Target, a helicase from Pseudomonadota (possibly a single domain of it): MLKFKFLLWALAQMLQRKIKHSPDCAQYVGAKRLLFQIRTASGAGRHYVIENGAIQSFAGLSPNAQFTLSFTNAAKGFSILSAKDAQAAFIRGVGSKDLTISGDFREVMWFQGLTAFLQPPKIVSPYDRTAF

Starting binder, an 88-residue minibinder: QRRLFRRLRRLFRELRAVIRQGERTEEREERIDEALIEAFEVLIELLRSGSGEERVLRYYNKLIRFAIKFNNGDNDDIDDDFEDFLDL

Predicted complex (target, then binder):
Amino acid sequence: MLKFKFLLWALAQMLQRKIKHSPDCAQYVGAKRLLFQIRTASGAGRHYVIENGAIQSFAGLSPNAQFTLSFTNAAKGFSILSAKDAQAAFIRGVGSKDLTISGDFREVMWFQGLTAFLQPPKIVSPYDRTAF
Amino acid sequence: QRRLFRRLRRLFRELRAVIRQGERTEEREERIDEALIEAFEVLIELLRSGSGEERVLRYYNKLIRFAIKFNNGDNDDIDDDFEDFLDL
């Protein structure tokens, strides 16, 4: 649970840092406007706002989310979101029914492209990243 | 499983054909959305059936790239990536 909540917060920080320091990521994000959310089936989650070339996150869910990623529990959410190959972990998670997607599928695919710029959070040492 | 890969190939060809038409209409956008969702569902069924996971992941990556190009309004098509997606 705590690892999952921390990772949800850290996701926005890592993405914002990548947008700021990677010209390719900044170009990919461009003028995108998107509100999405990540949660567990039990209701804990965060929502994310991408606009003006930046991303922010906020505790809790939003009724205006364009898509929702819902994990069966926090342990599964942590495992999938912290995976080294995020795109592979994502589709595997849907296949195993550990991840349920709802909402605008095109925006979900855009988000999959965004995760290609992402590395695991710096909170863990680089040599421990594969442990997630 | 061969049948599902063949269906996936057909869906990618349909997606490419729609994009090459060049006109962006609401009907065209809906057809693309439906095909993207169907392709994703076929990939999920392939994973659940124990099909070659590495191949499934390759086609998933191609689906992502296609959706991104379409969202960007990028009609320079011609990505041979869509021609080579199945080795059946």

The site was mostly helical. The target presented a hydrophobic patch, including Ile91, Val94, Ile101, Phe105 and Met109, bordered by polar Gln87, Arg92, Arg106 and Gln112. The binder met it mainly with its second and third helices. All structures and outcomes here are model predictions, untested by experiment. Each variant carried one mutation and was compared with its parent, the best design up to that point.

## Variant 1: position 44

Predicted affinity improved with valine in place of Ile44. On the binder's second helix, isoleucine had touched the target's Ile91, Val94 and Gly95; valine kept only the first two. The shorter side chain may have fitted more comfortably, though the contacts showed no clear reason. This variant became the parent.

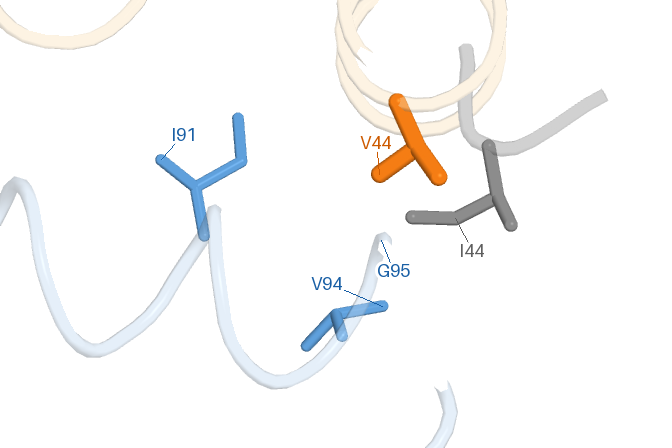
Valine in place of Ile44 beside Ile91, Val94 and Gly95, with the old side chain gray, the new one orange and target residues blue. Only one of the repeated predictions is pictured each time, with dashes for its possible hydrogen bonds; a bond that most other predictions lack is treated as absent in the text.

## Variant 2: position 70

With asparagine in place of Phe70, the binder was predicted to underperform its parent. The third-helix ring had rested against the target's Arg106, whereas asparagine found no lasting partner. The binder shifted and its Glu29 lost a salt bridge to Arg106, suggesting that the ring helped hold this arrangement together.

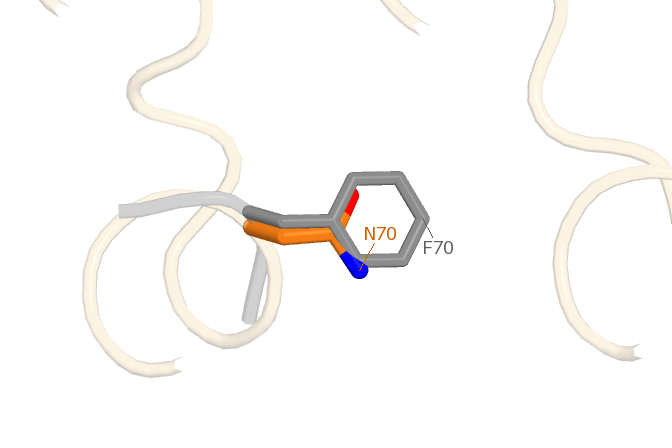
Asparagine in place of Phe70, with the old binder overlaid on the new pose and no target residue near enough to draw.

## Variant 3: position 29

The variant with arginine in place of Glu29 ranked far below the parent for predicted binding. This second-helix glutamate had made a salt bridge and a backbone hydrogen bond with the target's Arg106. Arginine lost both and brought two positive charges together, probably turning attraction into repulsion.

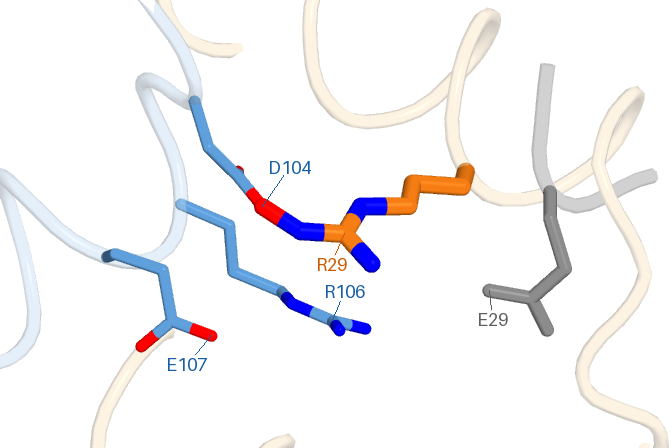
Arginine in place of Glu29, near the target's Asp104, Arg106 and Glu107.

## Variant 4: position 40

Leucine in place of Phe40 made the binder less sticky toward the target in the model. From the second helix, phenylalanine had reached the target's Ile91, Val94, Ile101 and Phe105. Leucine retained only Phe105, so it was apparently too small to span the patch. The parent was kept.

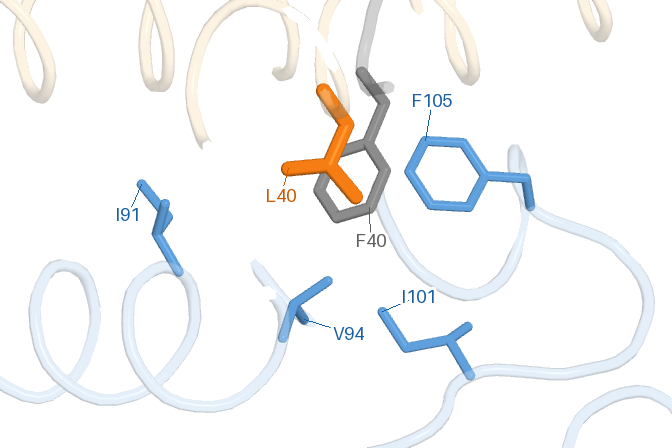
Leucine in place of Phe40, with the target's Ile91, Val94, Ile101 and Phe105.

## Variant 5: position 33

Proline in place of Asp33 appeared to impair predicted binding severely. Aspartate had formed a salt bridge with the target's Arg106; proline made no stable contact, and the binder moved. Losing the charge was a likely cause, and proline, lacking a backbone NH, may also have strained the second helix.

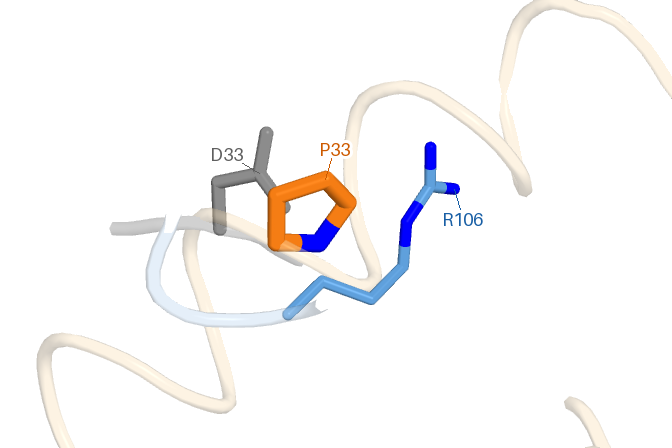
Proline in place of Asp33, beside the target's Arg106.

## Variant 6: position 60

Predicted affinity fell sharply with methionine in place of Tyr60. On the third helix, tyrosine had lain against the target's Gln87, Ile91, Met109 and Gln112, and hydrogen-bonded to Gln112. The variant could not be placed reliably, so its contacts were unknown. A flexible chain may have been a poor substitute for a broad, rigid ring.

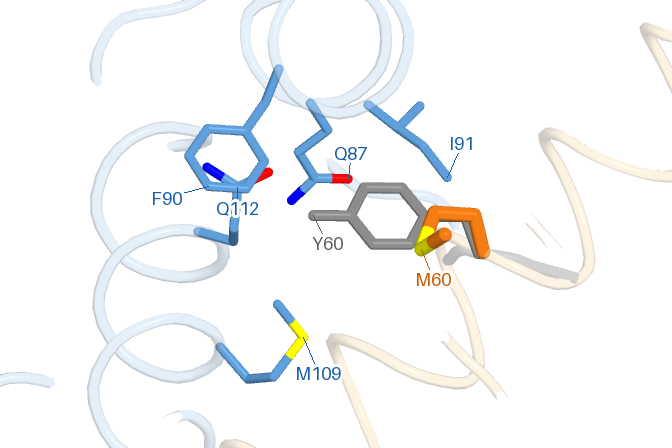
Methionine in place of Tyr60, overlaid on the earlier pose with the target's Gln87, Phe90, Ile91, Met109 and Gln112.

## Variant 7: position 29

With phenylalanine in place of Glu29, the binder was predicted to fall far short of its parent. No trustworthy binding arrangement emerged. Aromatic rings can stack against arginine, but here a ring apparently could not replace the glutamate's charge pairing with the target's Arg106.

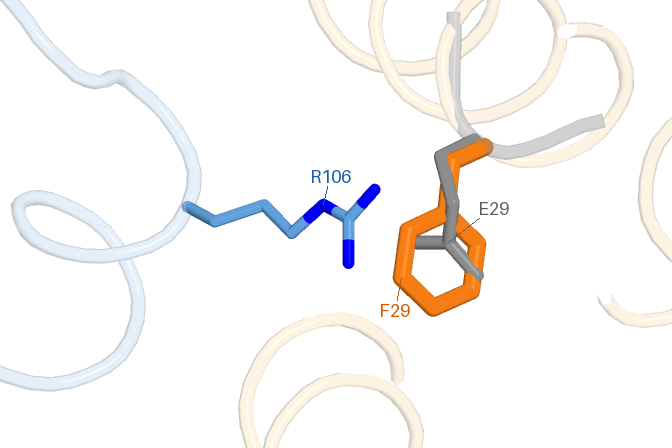
Phenylalanine in place of Glu29, overlaid on the earlier pose beside the target's Arg106.

## Variant 8: position 40

Against the parent, the variant with tyrosine in place of Phe40 ranked much lower for predicted binding. It kept the target's Phe105 but lost Ile91, Val94 and Ile101. The only chemical difference was a hydroxyl, which suggested that this hydrophobic spot had neither room nor a partner for it.

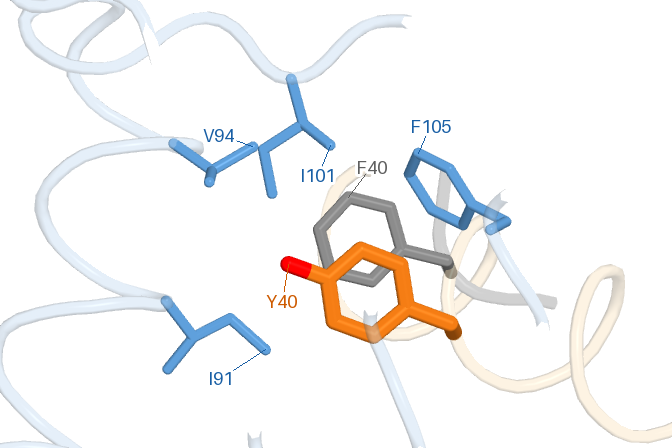
Tyrosine in place of Phe40, with the target's Ile91, Val94, Ile101 and Phe105.

## Variant 9: position 40

Tryptophan in place of Phe40 left the modelled binder far less sticky. It touched the same target residues as phenylalanine, so its own contacts did not explain the drop. However, the binder's Leu36, Val44 and Tyr60 lost contact with the target's Phe105, Ile91 and Met109, respectively. The larger ring may have disturbed its neighbours' packing.

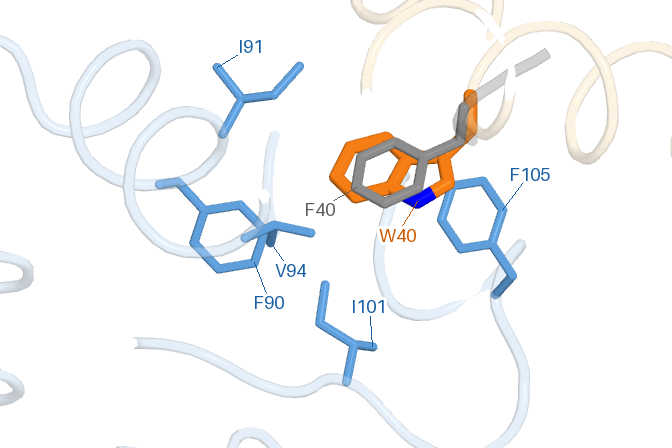
Tryptophan in place of Phe40, with the target's Phe90, Ile91, Val94, Ile101 and Phe105.

## Variant 10: position 36

Alanine in place of Leu36 appeared to weaken predicted binding greatly. This second-helix leucine had leaned on the target's Phe105, and alanine no longer held that contact. The binder shifted, and its Glu29 lost the salt bridge to the target's Arg106. Leucine's bulk probably helped seat the helix.

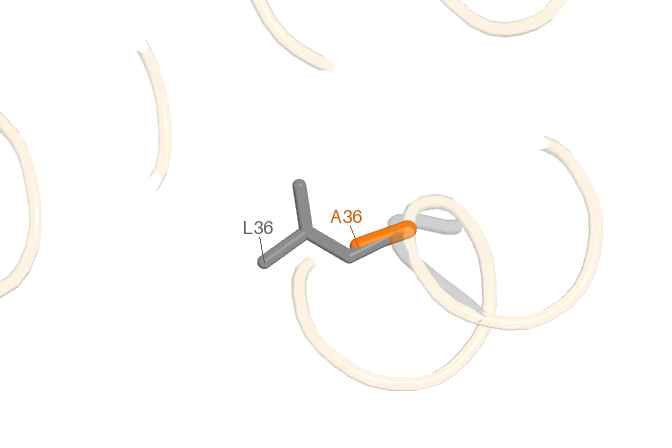
Alanine in place of Leu36, with the old binder overlaid on the new pose and no target residue near enough to draw.

## Variant 11: position 60

Predicted affinity rose with phenylalanine in place of Tyr60. The ring gave up the hydrogen bond to the target's Gln112 but kept tyrosine's packing partners and added the target's Phe90, which the binder's Phe40 now reached too. Together with the methionine result, this suggested that the site valued the ring more than the hydroxyl. This variant, carrying Val44 and Phe60, became the parent.

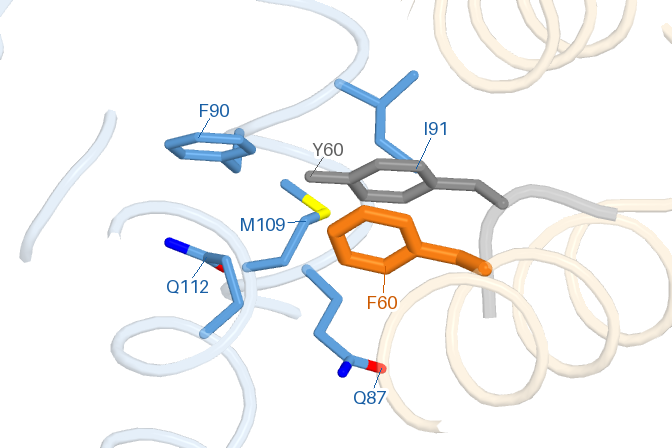
Phenylalanine in place of Tyr60, with the target's Gln87, Phe90, Ile91, Met109 and Gln112.

## Variant 12: position 33

With serine in place of Asp33, the binder was predicted to trail its parent by a wide margin. Serine still touched the target's Arg106 but could not form a salt bridge, and the binder's Glu29 lost its backbone hydrogen bond to that arginine. As with proline, the missing negative charge was a plausible cause.

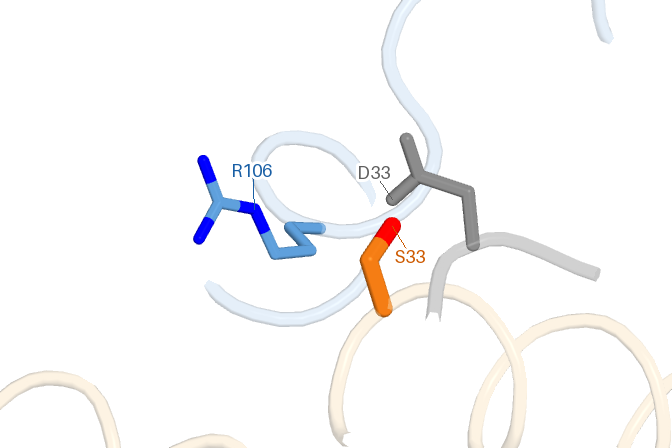
Serine in place of Asp33, beside the target's Arg106.

## Variant 13: position 64

The variant with tyrosine in place of Ile64 ranked far beneath the parent for predicted binding. Isoleucine, on the third helix, had nestled against the target's Met109 and Gln112. The variant's position on the target was uncertain; the longer, polar-tipped ring may not have fitted.

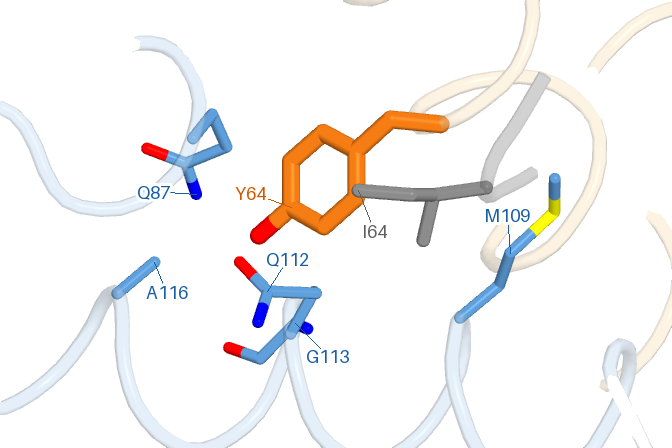
Tyrosine in place of Ile64, with the target's Gln87, Met109, Gln112, Gly113 and Ala116.

## Variant 14: position 63

Asparagine in place of Leu63 made the binder much less sticky in the prediction. In the parent, this third-helix leucine had touched the target's Met109. The model found no dependable placement for the variant. A polar amide was presumably a poor partner for methionine's nonpolar side chain.

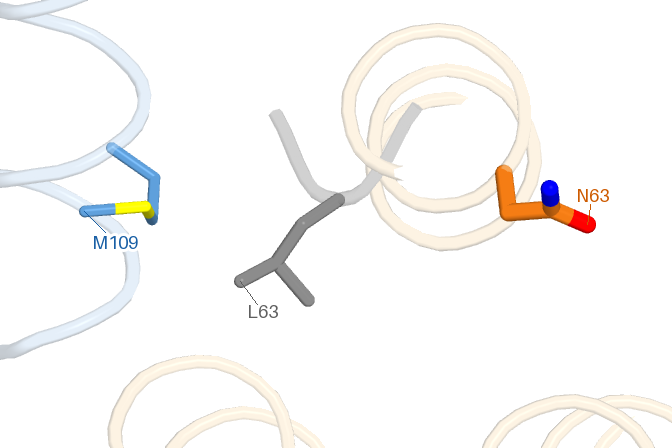
Asparagine in place of Leu63, overlaid on the earlier pose beside the target's Met109.

## Variant 15: position 29

Lysine in place of Glu29 appeared to damage predicted binding badly, and left the binding geometry unresolved. Like arginine and phenylalanine, it removed the acid that had paired with the target's Arg106. That shared loss was the simplest explanation, with lysine's positive charge possibly adding repulsion.

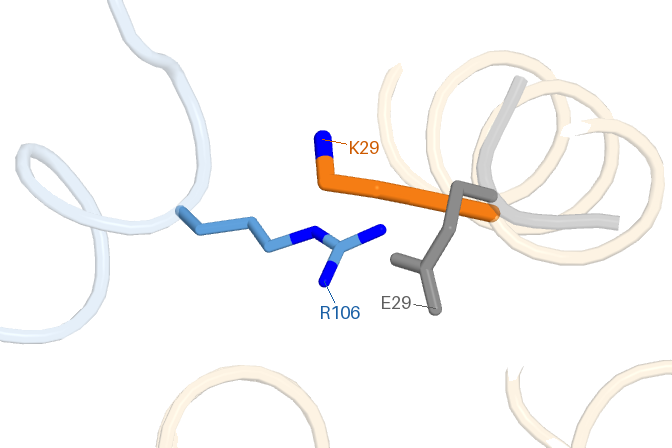
Lysine in place of Glu29, overlaid on the earlier pose beside the target's Arg106.

## Variant 16: position 63

Predicted affinity dropped steeply with threonine in place of Leu63, and no convincing complex was modelled. Threonine, like asparagine, is smaller, more polar and less helix-friendly than leucine. Either could have cost packing against the target's Met109 or unsettled the binder's own helix.

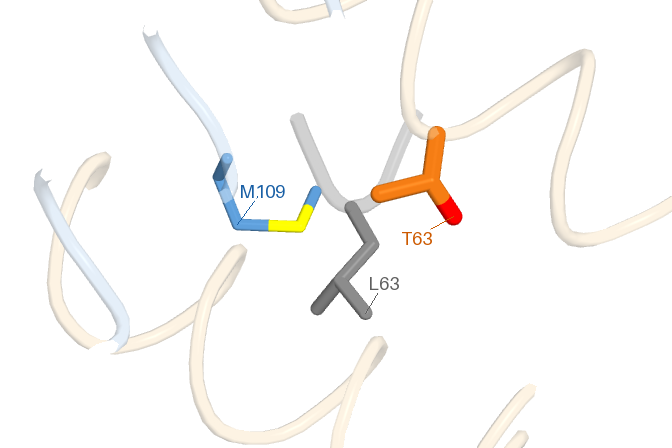
Threonine in place of Leu63, beside the target's Met109.

## Variant 17: position 32

With leucine in place of Ile32, the binder was predicted to outbind its parent. On the second helix, isoleucine had only grazed the target's Arg106, whereas leucine settled against it. Branching farther from the backbone probably gave better reach, enough to offset the backbone hydrogen bond that the binder's Glu29 lost. This variant became the parent, adding Leu32 to Val44 and Phe60.

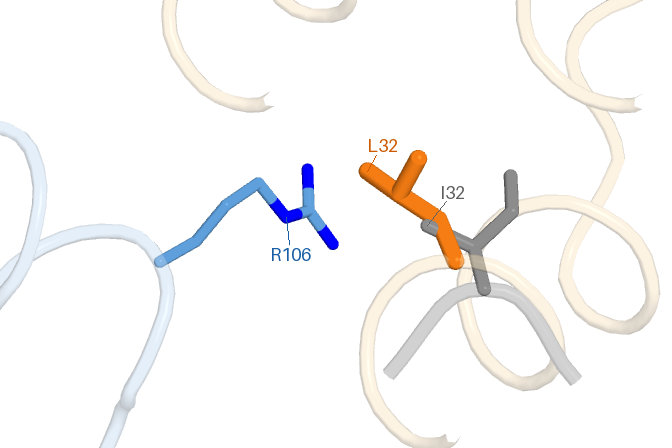
Leucine in place of Ile32, beside the target's Arg106.

## Variant 18: position 54

The variant with alanine in place of Glu54 ranked about level with the parent for predicted binding. Neither side chain at this third-helix position engaged the target consistently, which probably explained why removing this acid mattered so little. The mutation was not carried forward.

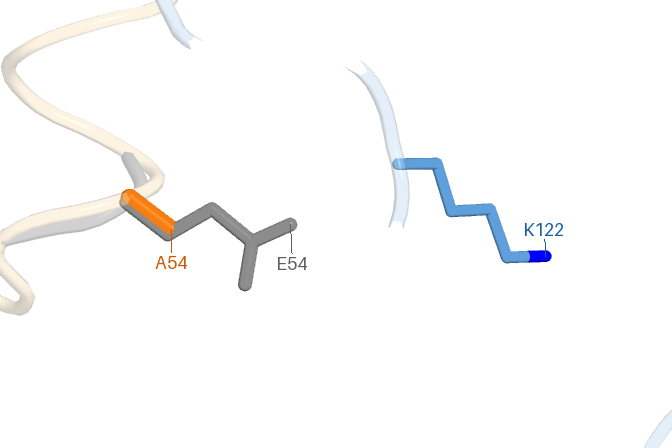
Alanine in place of Glu54, with the target's Lys122.

## Variant 19: position 33

Serine in place of Asp33, now in the Leu32 background, rendered the modelled binder far less sticky. Aspartate had both packed and formed a salt bridge with the target's Arg106. Serine scarcely reached it, and the binder's Asn71 lost its hydrogen bond to the same arginine. The added packing from Leu32 apparently could not stand in for the charge.

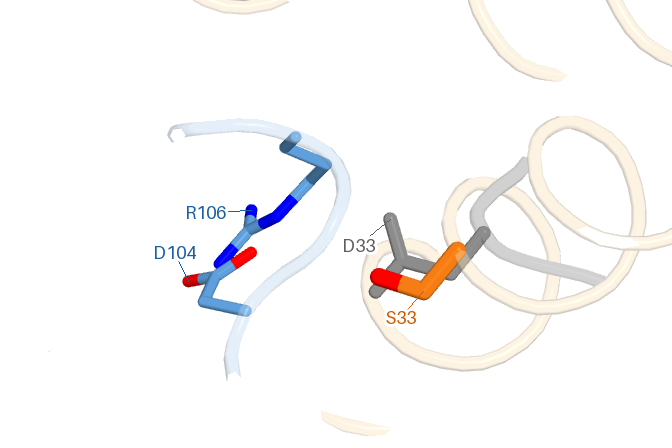
Serine in place of Asp33, near the target's Asp104 and Arg106.

## The final design and what the target wants

The best design was variant 17, which combined Leu32, Val44 and Phe60. It had a confidently modelled interface and ranked far above the start for predicted binding.

Final binder: QRRLFRRLRRLFRELRAVIRQGERTEEREERLDEALIEAFEVLVELLRSGSGEERVLRYFNKLIRFAIKFNNGDNDDIDDDFEDFLDL

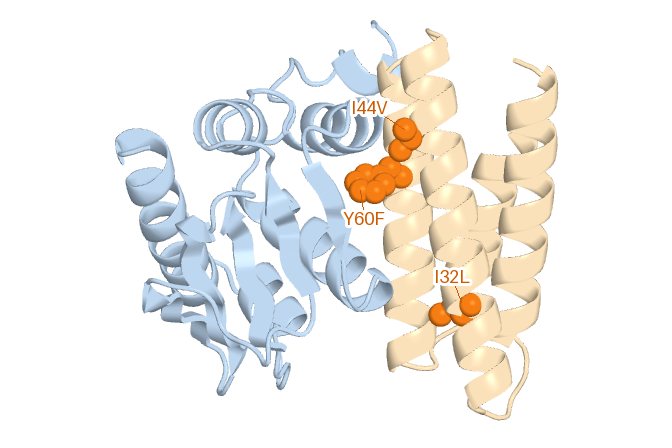
The whole final complex, with the target pale blue, the binder pale orange and side chains that differ from the start as orange spheres.

On the target's hydrophobic patch, the predictions favored closely fitted nonpolar side chains. The binder's Phe40 covered the target's Phe90, Ile91, Val94, Ile101 and Phe105, while its Phe60 covered Gln87, Phe90, Ile91, Met109 and Gln112. Phenylalanine beat every alternative tried at both positions. Around these rings, the preferred binder residues were Leu36 against the target's Phe105, Val44 against Ile91 and Val94, and Ile64 against Met109 and Gln112. The binder's Leu63 was also worth keeping, although it was not among the final model's contacts.

At the target's Arg106, the predictions favored negative charge supported by packing. The binder's Glu29 and Asp33 supplied salt bridges, Leu32 and Phe70 lay against the arginine, and Asn71, which was never varied, added a hydrogen bond.

The predictions argued against neutral or positive residues at binder position 29, losing the acid at 33, shrinking 36, small polar residues at 63 or 70, and tyrosine at 64. They also disfavored smaller, larger or hydroxyl-bearing replacements for Phe40, and giving up the ring at 60. Every predicted gain came from a conservative change that refined the fit while keeping the acids beside the target's Arg106.